# Tuning a nanobody against a DUF1330 protein

The starting design is a nanobody that sits against a mostly helical patch of its target, a DUF1330 domain-containing protein from an Alphaproteobacteria bacterium. All structures and binding effects here are computed predictions, not experimental measurements.

Target sequence: MAAFLIVHRRNITDSETLKEYAKGVESTIKAFGGEVVVRSDNFDVLEGHWTPGKKHVDSRPERITVVKFPDMPALKSWYDSDQYAEFKVIRQSSSDSDVVAVQGDDLR

Starting nanobody: QVQLVESGGGLVQAGGSLRLSCAASGFTSEFYLMAWYRQAPGKEREWVAAIFPRLGLTKYADSVKGRFTISRDNAKNTVYLQMNSLKPEDTAVYYCYVFDRGQYWGQGTQVTVSA

The predicted pose of the binder on its target:
């Protein structure tokens, strides 16, 4: 069953560092059978706490990224890989991120 | 064989300063990127600071910005973390991290900040 990496990025502070992150990260994802299926700054909050607020800790992310992997082992191997390692540090240093790995399911 | 050895940790009162060092041996080239991470008991390891020598960039976590400074001495293959205005919440094991055709971690050095 597919696994999904879901990333909410806030306070993206270094556009040059972000550009370096984007240039090489997709090839590392592909090397582990992954595919970026969403990377968007353009989304609507239909319900919930992500309200426009200057000081709210649940502030709206600036970017949502979803990456599909063939399975959870592939996702975790990529996340811990040497290939991804430098891009992980770039992401951590250029934004506040929440990063989760979600096991896909057929909803039976 | 590539090794990273941290030093400079210890016990200090809040408001004090410490300088951490990370001596790298077994490397023959400039590092691609160097960073410090820290882990408090019961918490995940978190990024603190990074230096990207070939890009000319240094970056800091918001929690340490303005108080900590990462630097390097190329001639000595050494990375430093100058920590000023220390707070009890800075208490953690600090790890040196280097990436250069592979990931390398130090064993860690304890920093304890008392009120």
């Amino acid at each position: 069953m597919a696994a999904f990496l879901i990333v909410h990025r806030r306070n993206i502070t270094d556009s040059e560092t972000l550009k370096e992150y984007a240039k090489g990260v997709e090839s590392t994802i592909k090397a582990f059978g992954g595919e970026v299926v969403v990377r968007s700054d353009n989304f609507d909050v239909l319900e919930g706490h992500w309200t426009p607020g200057k000081k709210h800790v649940d502030s709206r992310p600036e970017r949502i990224t979803v990456v599909k992997f063939p399975d959870m082992p592939a996702l975790k191997s990529w996340y811990d890989s040497d290939q991804y390692a430098e891009f992980k540090v770039i992401r951590q240093s250029s934004s506040d991120s929440d990063v989760v790995a979600v096991q896909g399911d057929d909803l039976r | 064989q590539v090794q990273l050895v941290e030093s400079g940790g210890g016990l200090v009162q809040a408001g004090g300063s410490l300088r951490l060092s990370c001596a790298a041996s077994g490397f023959t080239s400039e590092f691609y990127l160097m960073a410090w991470y820290r882990q408090a008991p019961g918490k995940e390891r978190e990024w603190v600071a990074a230096i990207f020598p070939r890009l000319g960039l240094t970056k800091y976590a918001d929690s340490v910005k303005g108080r900590f400074t990462i630097s390097r001495d190329n001639a000595k293959n050494t990375v430093y973390l100058q920590m000023n205005s220390l707070k009890p919440e800075d208490t953690a094991v600090y790890y040196c991290y280097v990436f250069d055709r592979g990931q390398y971690w130090g064993q860690g050095t304890q920093v304890t900040v008392s009120a």

Numbering runs sequentially along each chain, without an antibody scheme. The nanobody's binding loops, CDR1 to CDR3, cover target residues between Asp80 and Ile90. Its framework joins in, with Tyr37 and Trp47 meeting target Gln92. Each mutant is built on, and compared with, the best design so far: the current lead.

## 1. Gly102 to Tyr

Gly102 in CDR3 only grazes target Asp82. With tyrosine, the predicted effect is strongly negative, and no reliable bound arrangement emerges. There may be too little room for a ring.

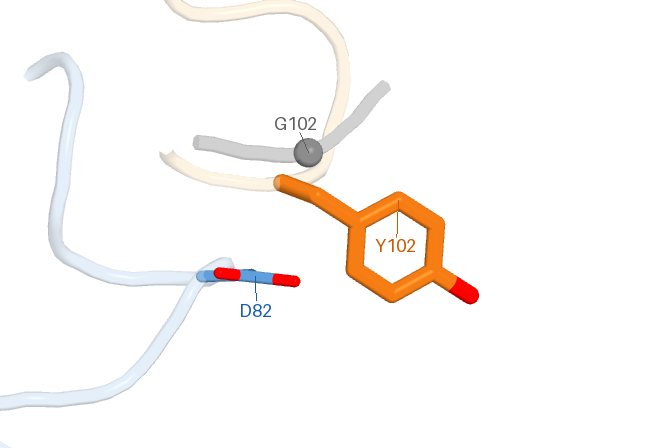
Gly102 to Tyr near target Asp82, overlaid on the earlier pose, with the old residue gray, the new orange and the target blue. These views use one predicted model apiece and draw its polar contacts as dashes; some don't hold up in repeat predictions, and the text doesn't count them.

## 2. Lys59 to Ser

Framework Lys59 rests against target Ser93 and forms a salt bridge with Asp14. Serine is predicted to weaken binding greatly, leaving the nanobody's placement uncertain. Lysine's reach, its charge or both probably matter.

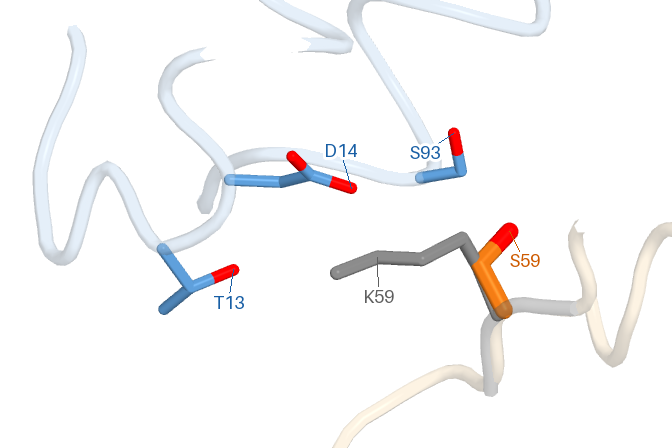
Lys59 to Ser on the earlier pose, beside target Thr13, Asp14 and Ser93.

## 3. Tyr32 to Lys

Tyr32 in CDR1 lies against target Glu86 and hydrogen-bonds to it. The modelled interaction gets stronger with lysine, and this mutant becomes the current lead. Lys32 keeps the packing without the hydrogen bond, and its positive charge plausibly suits the acidic glutamate.

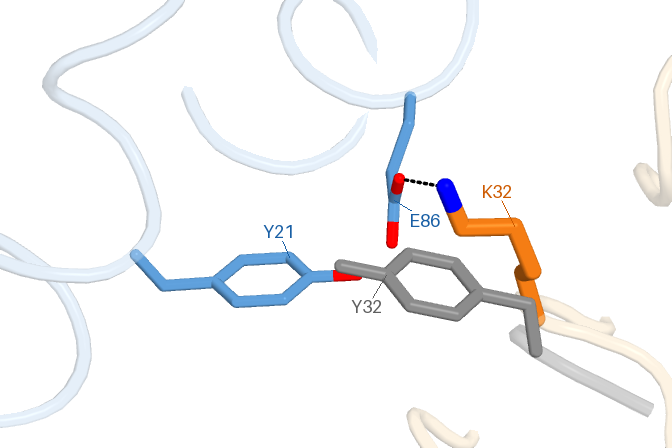
Tyr32 to Lys, with target Tyr21 and Glu86.

## 4. Leu33 to Gln

Leu33 in CDR1 nestles against target Glu86 and Val89. With glutamine, the modelled interface deteriorates sharply, and no dependable pose is found. A polar amide is probably a poor partner for the hydrophobic valine.

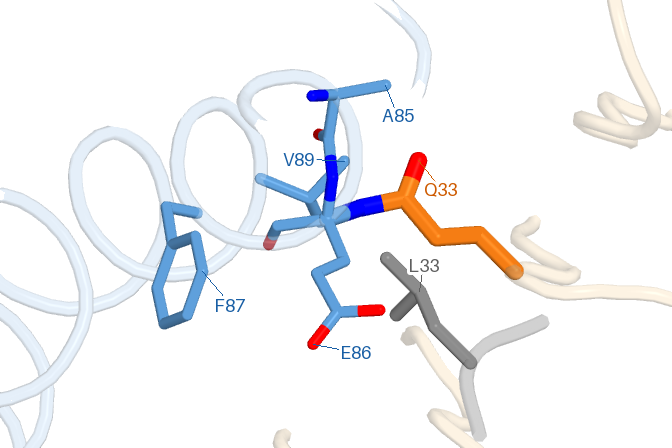
Leu33 to Gln, with target Ala85, Glu86, Phe87 and Val89.

## 5. Leu57 to Ser

In the current lead, Leu57 of CDR2 touches target Leu18. The predicted effect of serine is negative. It makes no lasting target contact, and binder Leu55 loses its contact with target Tyr21. Serine seems too short to hold this loop against the helix.

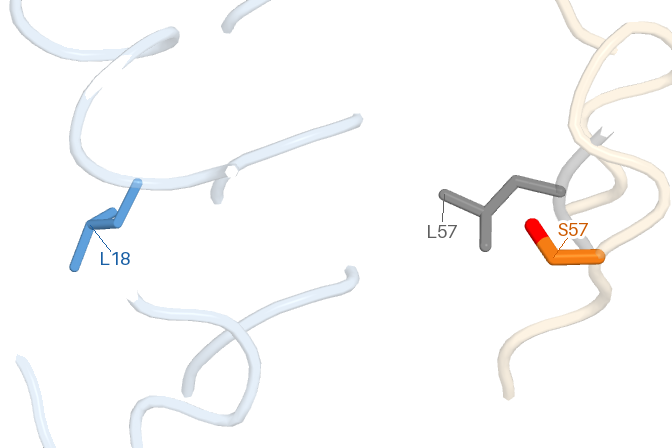
Leu57 to Ser, with target Leu18.

## 6. Phe99 to Lys

Phe99 in CDR3 covers target Asp82, Ala85 and Glu86. Lysine makes the modelled interaction much weaker, with no trustworthy placement. Despite the nearby acids, a positive charge apparently cannot substitute for the ring's broad surface.

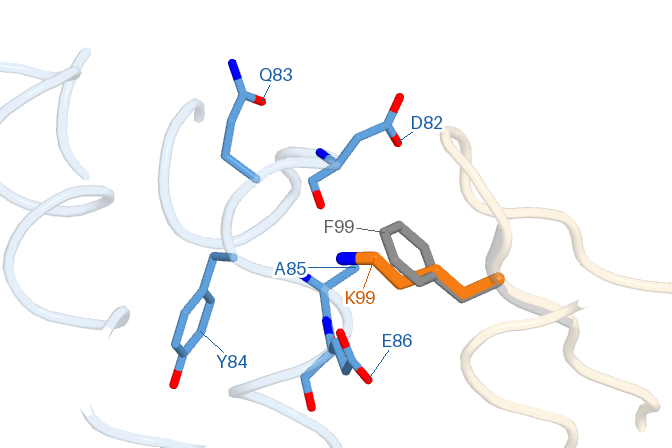
Phe99 to Lys on the earlier pose, along target Asp82 through Glu86.

## 7. Lys59 to His

Binder Lys59 leans on target Ser93 in the current lead. Histidine is predicted to weaken binding substantially. It touches target Leu18 and Ser93 and hydrogen-bonds to the latter's backbone. However, binder Leu33 loses target Glu86, and binder Gln103 loses its bond to the Asp80 backbone, so the local gains may cost fit elsewhere.

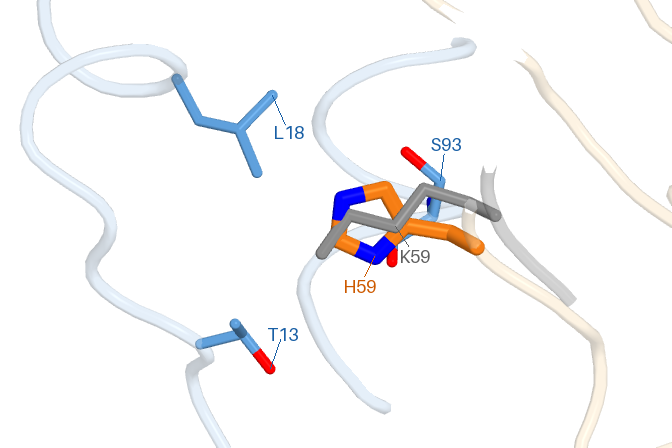
Lys59 to His, with target Thr13, Leu18 and Ser93.

## 8. Gln103 to Phe

Gln103 in CDR3 hydrogen-bonds to target Asp82 and the backbone of Asp80 and Ser81, while touching Ala85. With phenylalanine, the modelled interface deteriorates severely, and the pose is uncertain. A likely reason is that the ring cannot reproduce the amide's hydrogen bonds.

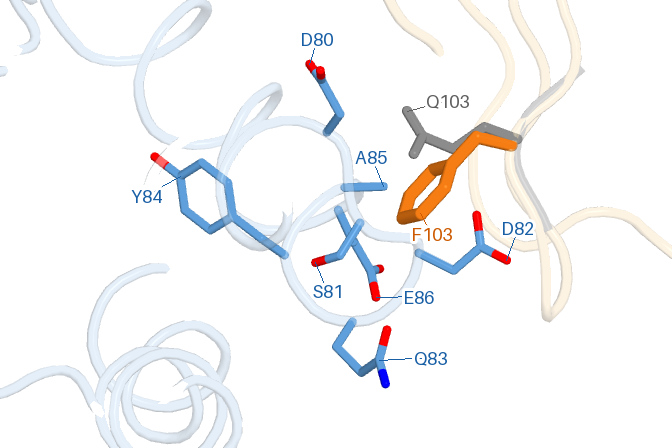
Gln103 to Phe on the earlier pose, along target Asp80 through Glu86.

## 9. Phe52 to Ala

Phe52 in CDR2 presses against target Ile90. Alanine has a strongly negative predicted effect and yields no convincing complex. Trimming the ring to a methyl group probably removes useful hydrophobic surface.

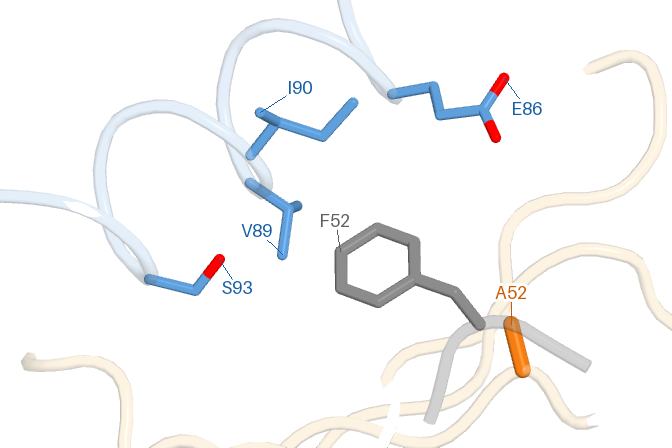
Phe52 to Ala on the earlier pose, near target Glu86, Val89, Ile90 and Ser93.

## 10. Lys32 to Tyr, Leu33 to Val and Phe52 to Leu

Binder Lys32 and Leu33 both touch target Glu86, Leu33 also meets Val89, and Phe52 contacts Ile90. With all three replaced, the modelled interaction gets far weaker and has no reliable pose. Undoing the earlier lysine gain and shrinking two hydrophobic residues could each contribute.

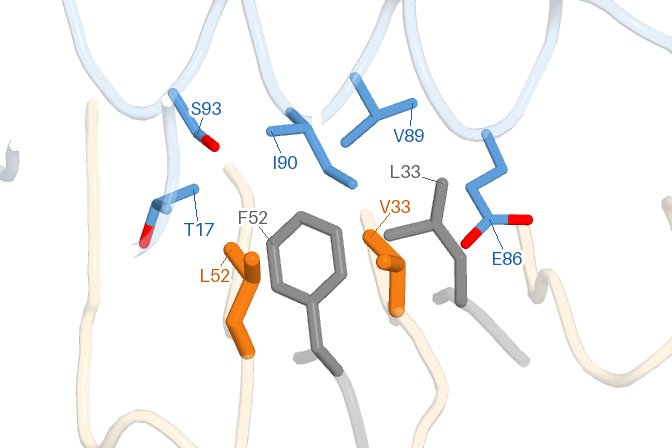
Phe52 to Leu and Leu33 to Val, with target Thr17, Glu86, Val89, Ile90 and Ser93.

## 11. Leu55 to Gly

Leu55 in CDR2 lies against target Tyr21. Glycine is predicted to weaken binding sharply. The position loses steady contact, and binder Gln103 gives up its bond to the target's Ser81 backbone. Lost packing and a floppier loop are both plausible causes.

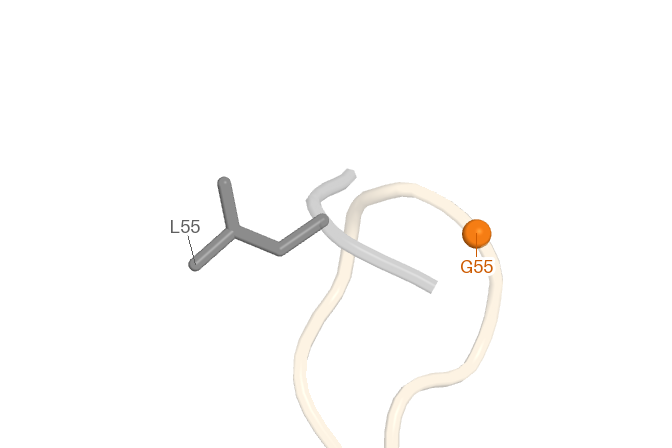
Leu55 to Gly, with the earlier binder overlaid on the mutant's pose.

## 12. Leu57 to Trp, Tyr97 to Phe and Gln103 to Arg

Binder Leu57 touches target Leu18, Tyr97 in CDR3 touches Val89, and Gln103 bonds to the target loop at Asp80 through Asp82. The combined predicted effect is strongly negative.

Trp57 finds no stable contact, and Phe97 merely brushes target Ala85. Arg103 keeps the Asp80 backbone bond and forms a salt bridge with Asp82, but loses the Ser81 bond. No single replacement can be blamed.

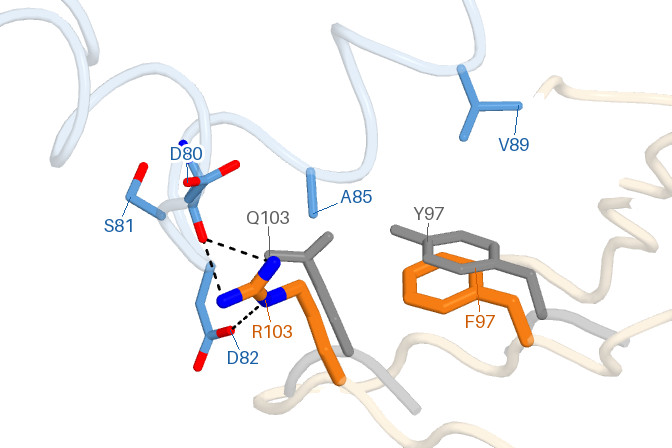
Gln103 to Arg and Tyr97 to Phe, with target Asp80, Ser81, Asp82, Ala85 and Val89.

## 13. Gln103 to Trp

Binder Gln103 still bonds to that target loop and touches Ala85. With tryptophan, the modelled interface deteriorates greatly, leaving no well-defined pose. Like phenylalanine, it probably fits poorly where a slim amide meets the target backbone.

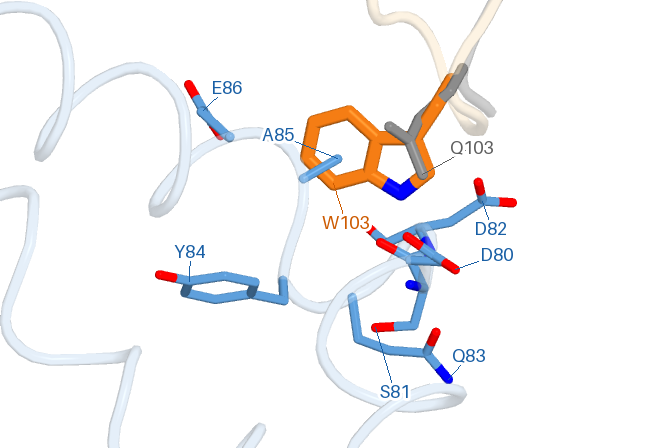
Gln103 to Trp on the earlier pose, along target Asp80 through Glu86.

## 14. Gly102 to Ala

Binder Gly102 makes only glancing contact with target Asp82. Alanine is predicted to strengthen binding and joins Lys32 in the current lead. Its contact remains marginal, and binder Gln103 loses a hydrogen bond to Asp82, so the contacts do not explain the gain. A methyl group might stiffen the loop without tyrosine's bulk.

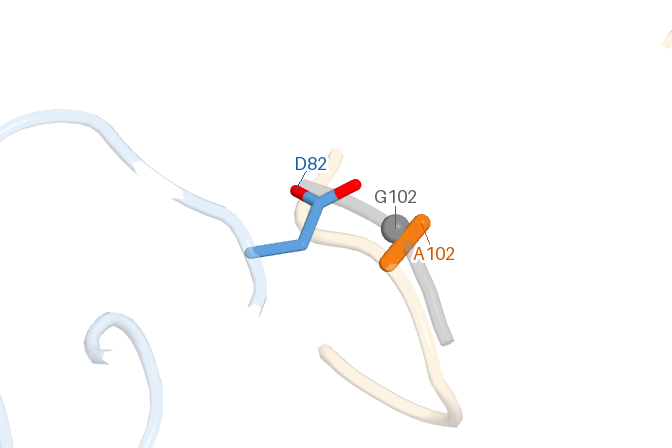
Gly102 to Ala, with target Asp82.

## 15. Leu57 to Glu

Binder Leu57 rests on target Leu18. Glutamate leaves the modelled interaction essentially unchanged, so leucine stays. Glu57 keeps the packing and adds a hydrogen bond to target Ser15. Reaching Leu18, which neither serine nor tryptophan steadily does, may matter more than being hydrophobic.

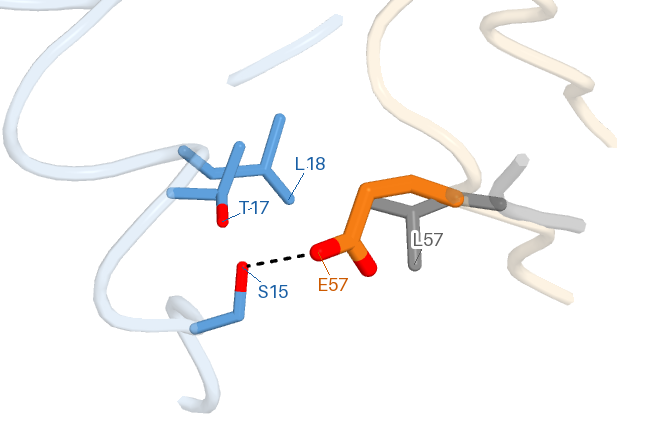
Leu57 to Glu, with target Ser15, Thr17 and Leu18.

## 16. Leu33 to Met

Binder Leu33 sits against target Glu86 and Val89. Methionine makes the modelled interaction far weaker, and the nanobody cannot be placed reliably. Since methionine is also hydrophobic, leucine's particular length and branching seem important.

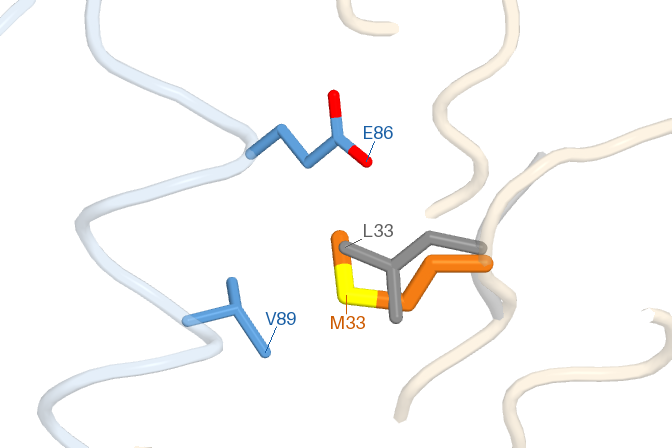
Leu33 to Met, with target Glu86 and Val89.

## 17. Arg54 to His

Arg54 in CDR2 has no persistent target contact. The predicted effect of histidine is neutral, and arginine is kept. His54 packs against and hydrogen-bonds to target Tyr21, which also gains a bond from binder Lys32. These extra contacts bring no evident benefit.

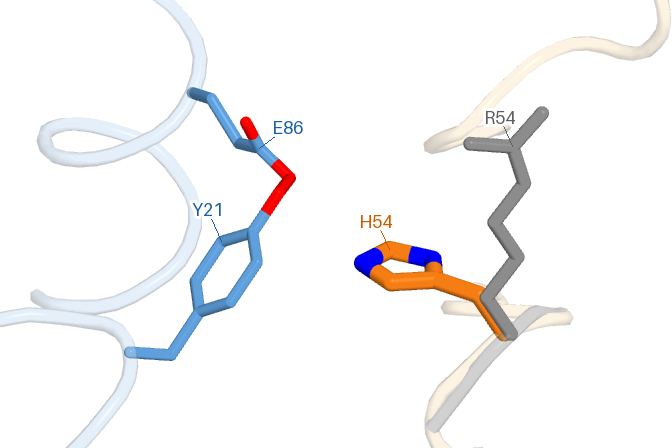
Arg54 to His, with target Tyr21 and Glu86.

## 18. Ala50 to Leu, Tyr97 to Phe and Phe99 to Tyr

Ala50 in CDR2 skims target Val89, binder Tyr97 packs against that valine, and binder Phe99 covers Ala85 and Glu86. The modelled interface improves, and all three replacements enter the current lead.

Leu50 reaches target Ser93, and Phe97 stays on Val89. Tyr99 retains the ring's packing while hydrogen-bonding to Glu86 and the Asp82 backbone. Fuller packing and added bonds may both help, but no replacement can be credited alone.

Elsewhere, binder Lys32 bonds to target Tyr21, and binder Lys59 trades its Ser93 packing for bonds to Thr13 and the Ser93 backbone. Binder Phe52 leaves Ile90, and binder Asp62 no longer sits near the like-charged target Asp96.

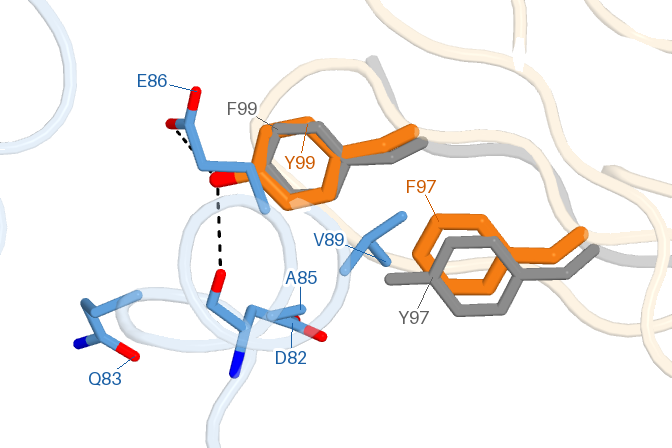
Phe99 to Tyr and Tyr97 to Phe, with target Asp82, Gln83, Ala85, Glu86 and Val89.

## The final design

The best design overall carries Tyr32 to Lys, Ala50 to Leu, Tyr97 to Phe, Phe99 to Tyr and Gly102 to Ala. Its modelled interaction is far stronger than the starting design's, and its interface is confidently predicted.

Final nanobody: QVQLVESGGGLVQAGGSLRLSCAASGFTSEFKLMAWYRQAPGKEREWVALIFPRLGLTKYADSVKGRFTISRDNAKNTVYLQMNSLKPEDTAVYYCFVYDRAQYWGQGTQVTVSA

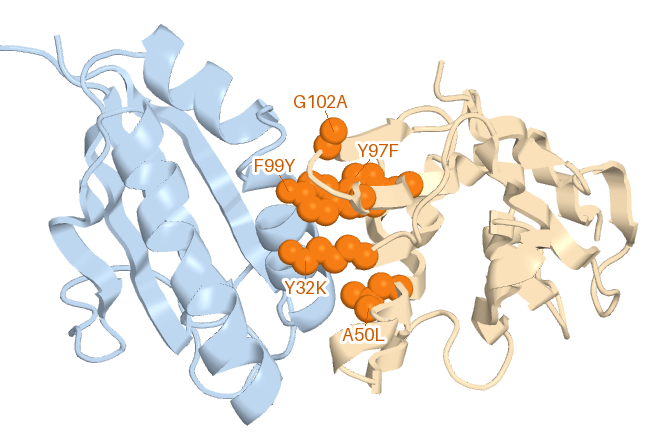
The whole final complex, with the target pale blue, the binder pale orange and side chains that differ from the start as orange spheres.

## What this target wants

Along the target helix bearing Ala85, Glu86 and Val89, the predictions favor closely fitted packing: leucine at binder position 33 and aromatic rings at 97 and 99. They also favor lysine at 32, which ends up in a salt bridge with Glu86. Farther along, binder Tyr37, Trp47 and Leu50 cover target Gln92 and Ser93, though the first two are never varied.

At the target loop around Asp82, the predictions favor glutamine at binder position 103 for its bonds to the backbone, with a small alanine at 102. Near target Leu18 and Tyr21, they favor hydrophobic bulk at binder positions 52 and 55 and a medium-length side chain at 57. A long lysine at 59 links target Thr13 and Ser93.

The predictions argue against rings at 102 or 103, tiny residues at 52, 55, 57 or 59, histidine at 59 and lysine at 99. At position 33, even a swap as mild as leucine to methionine is predicted to cost a great deal.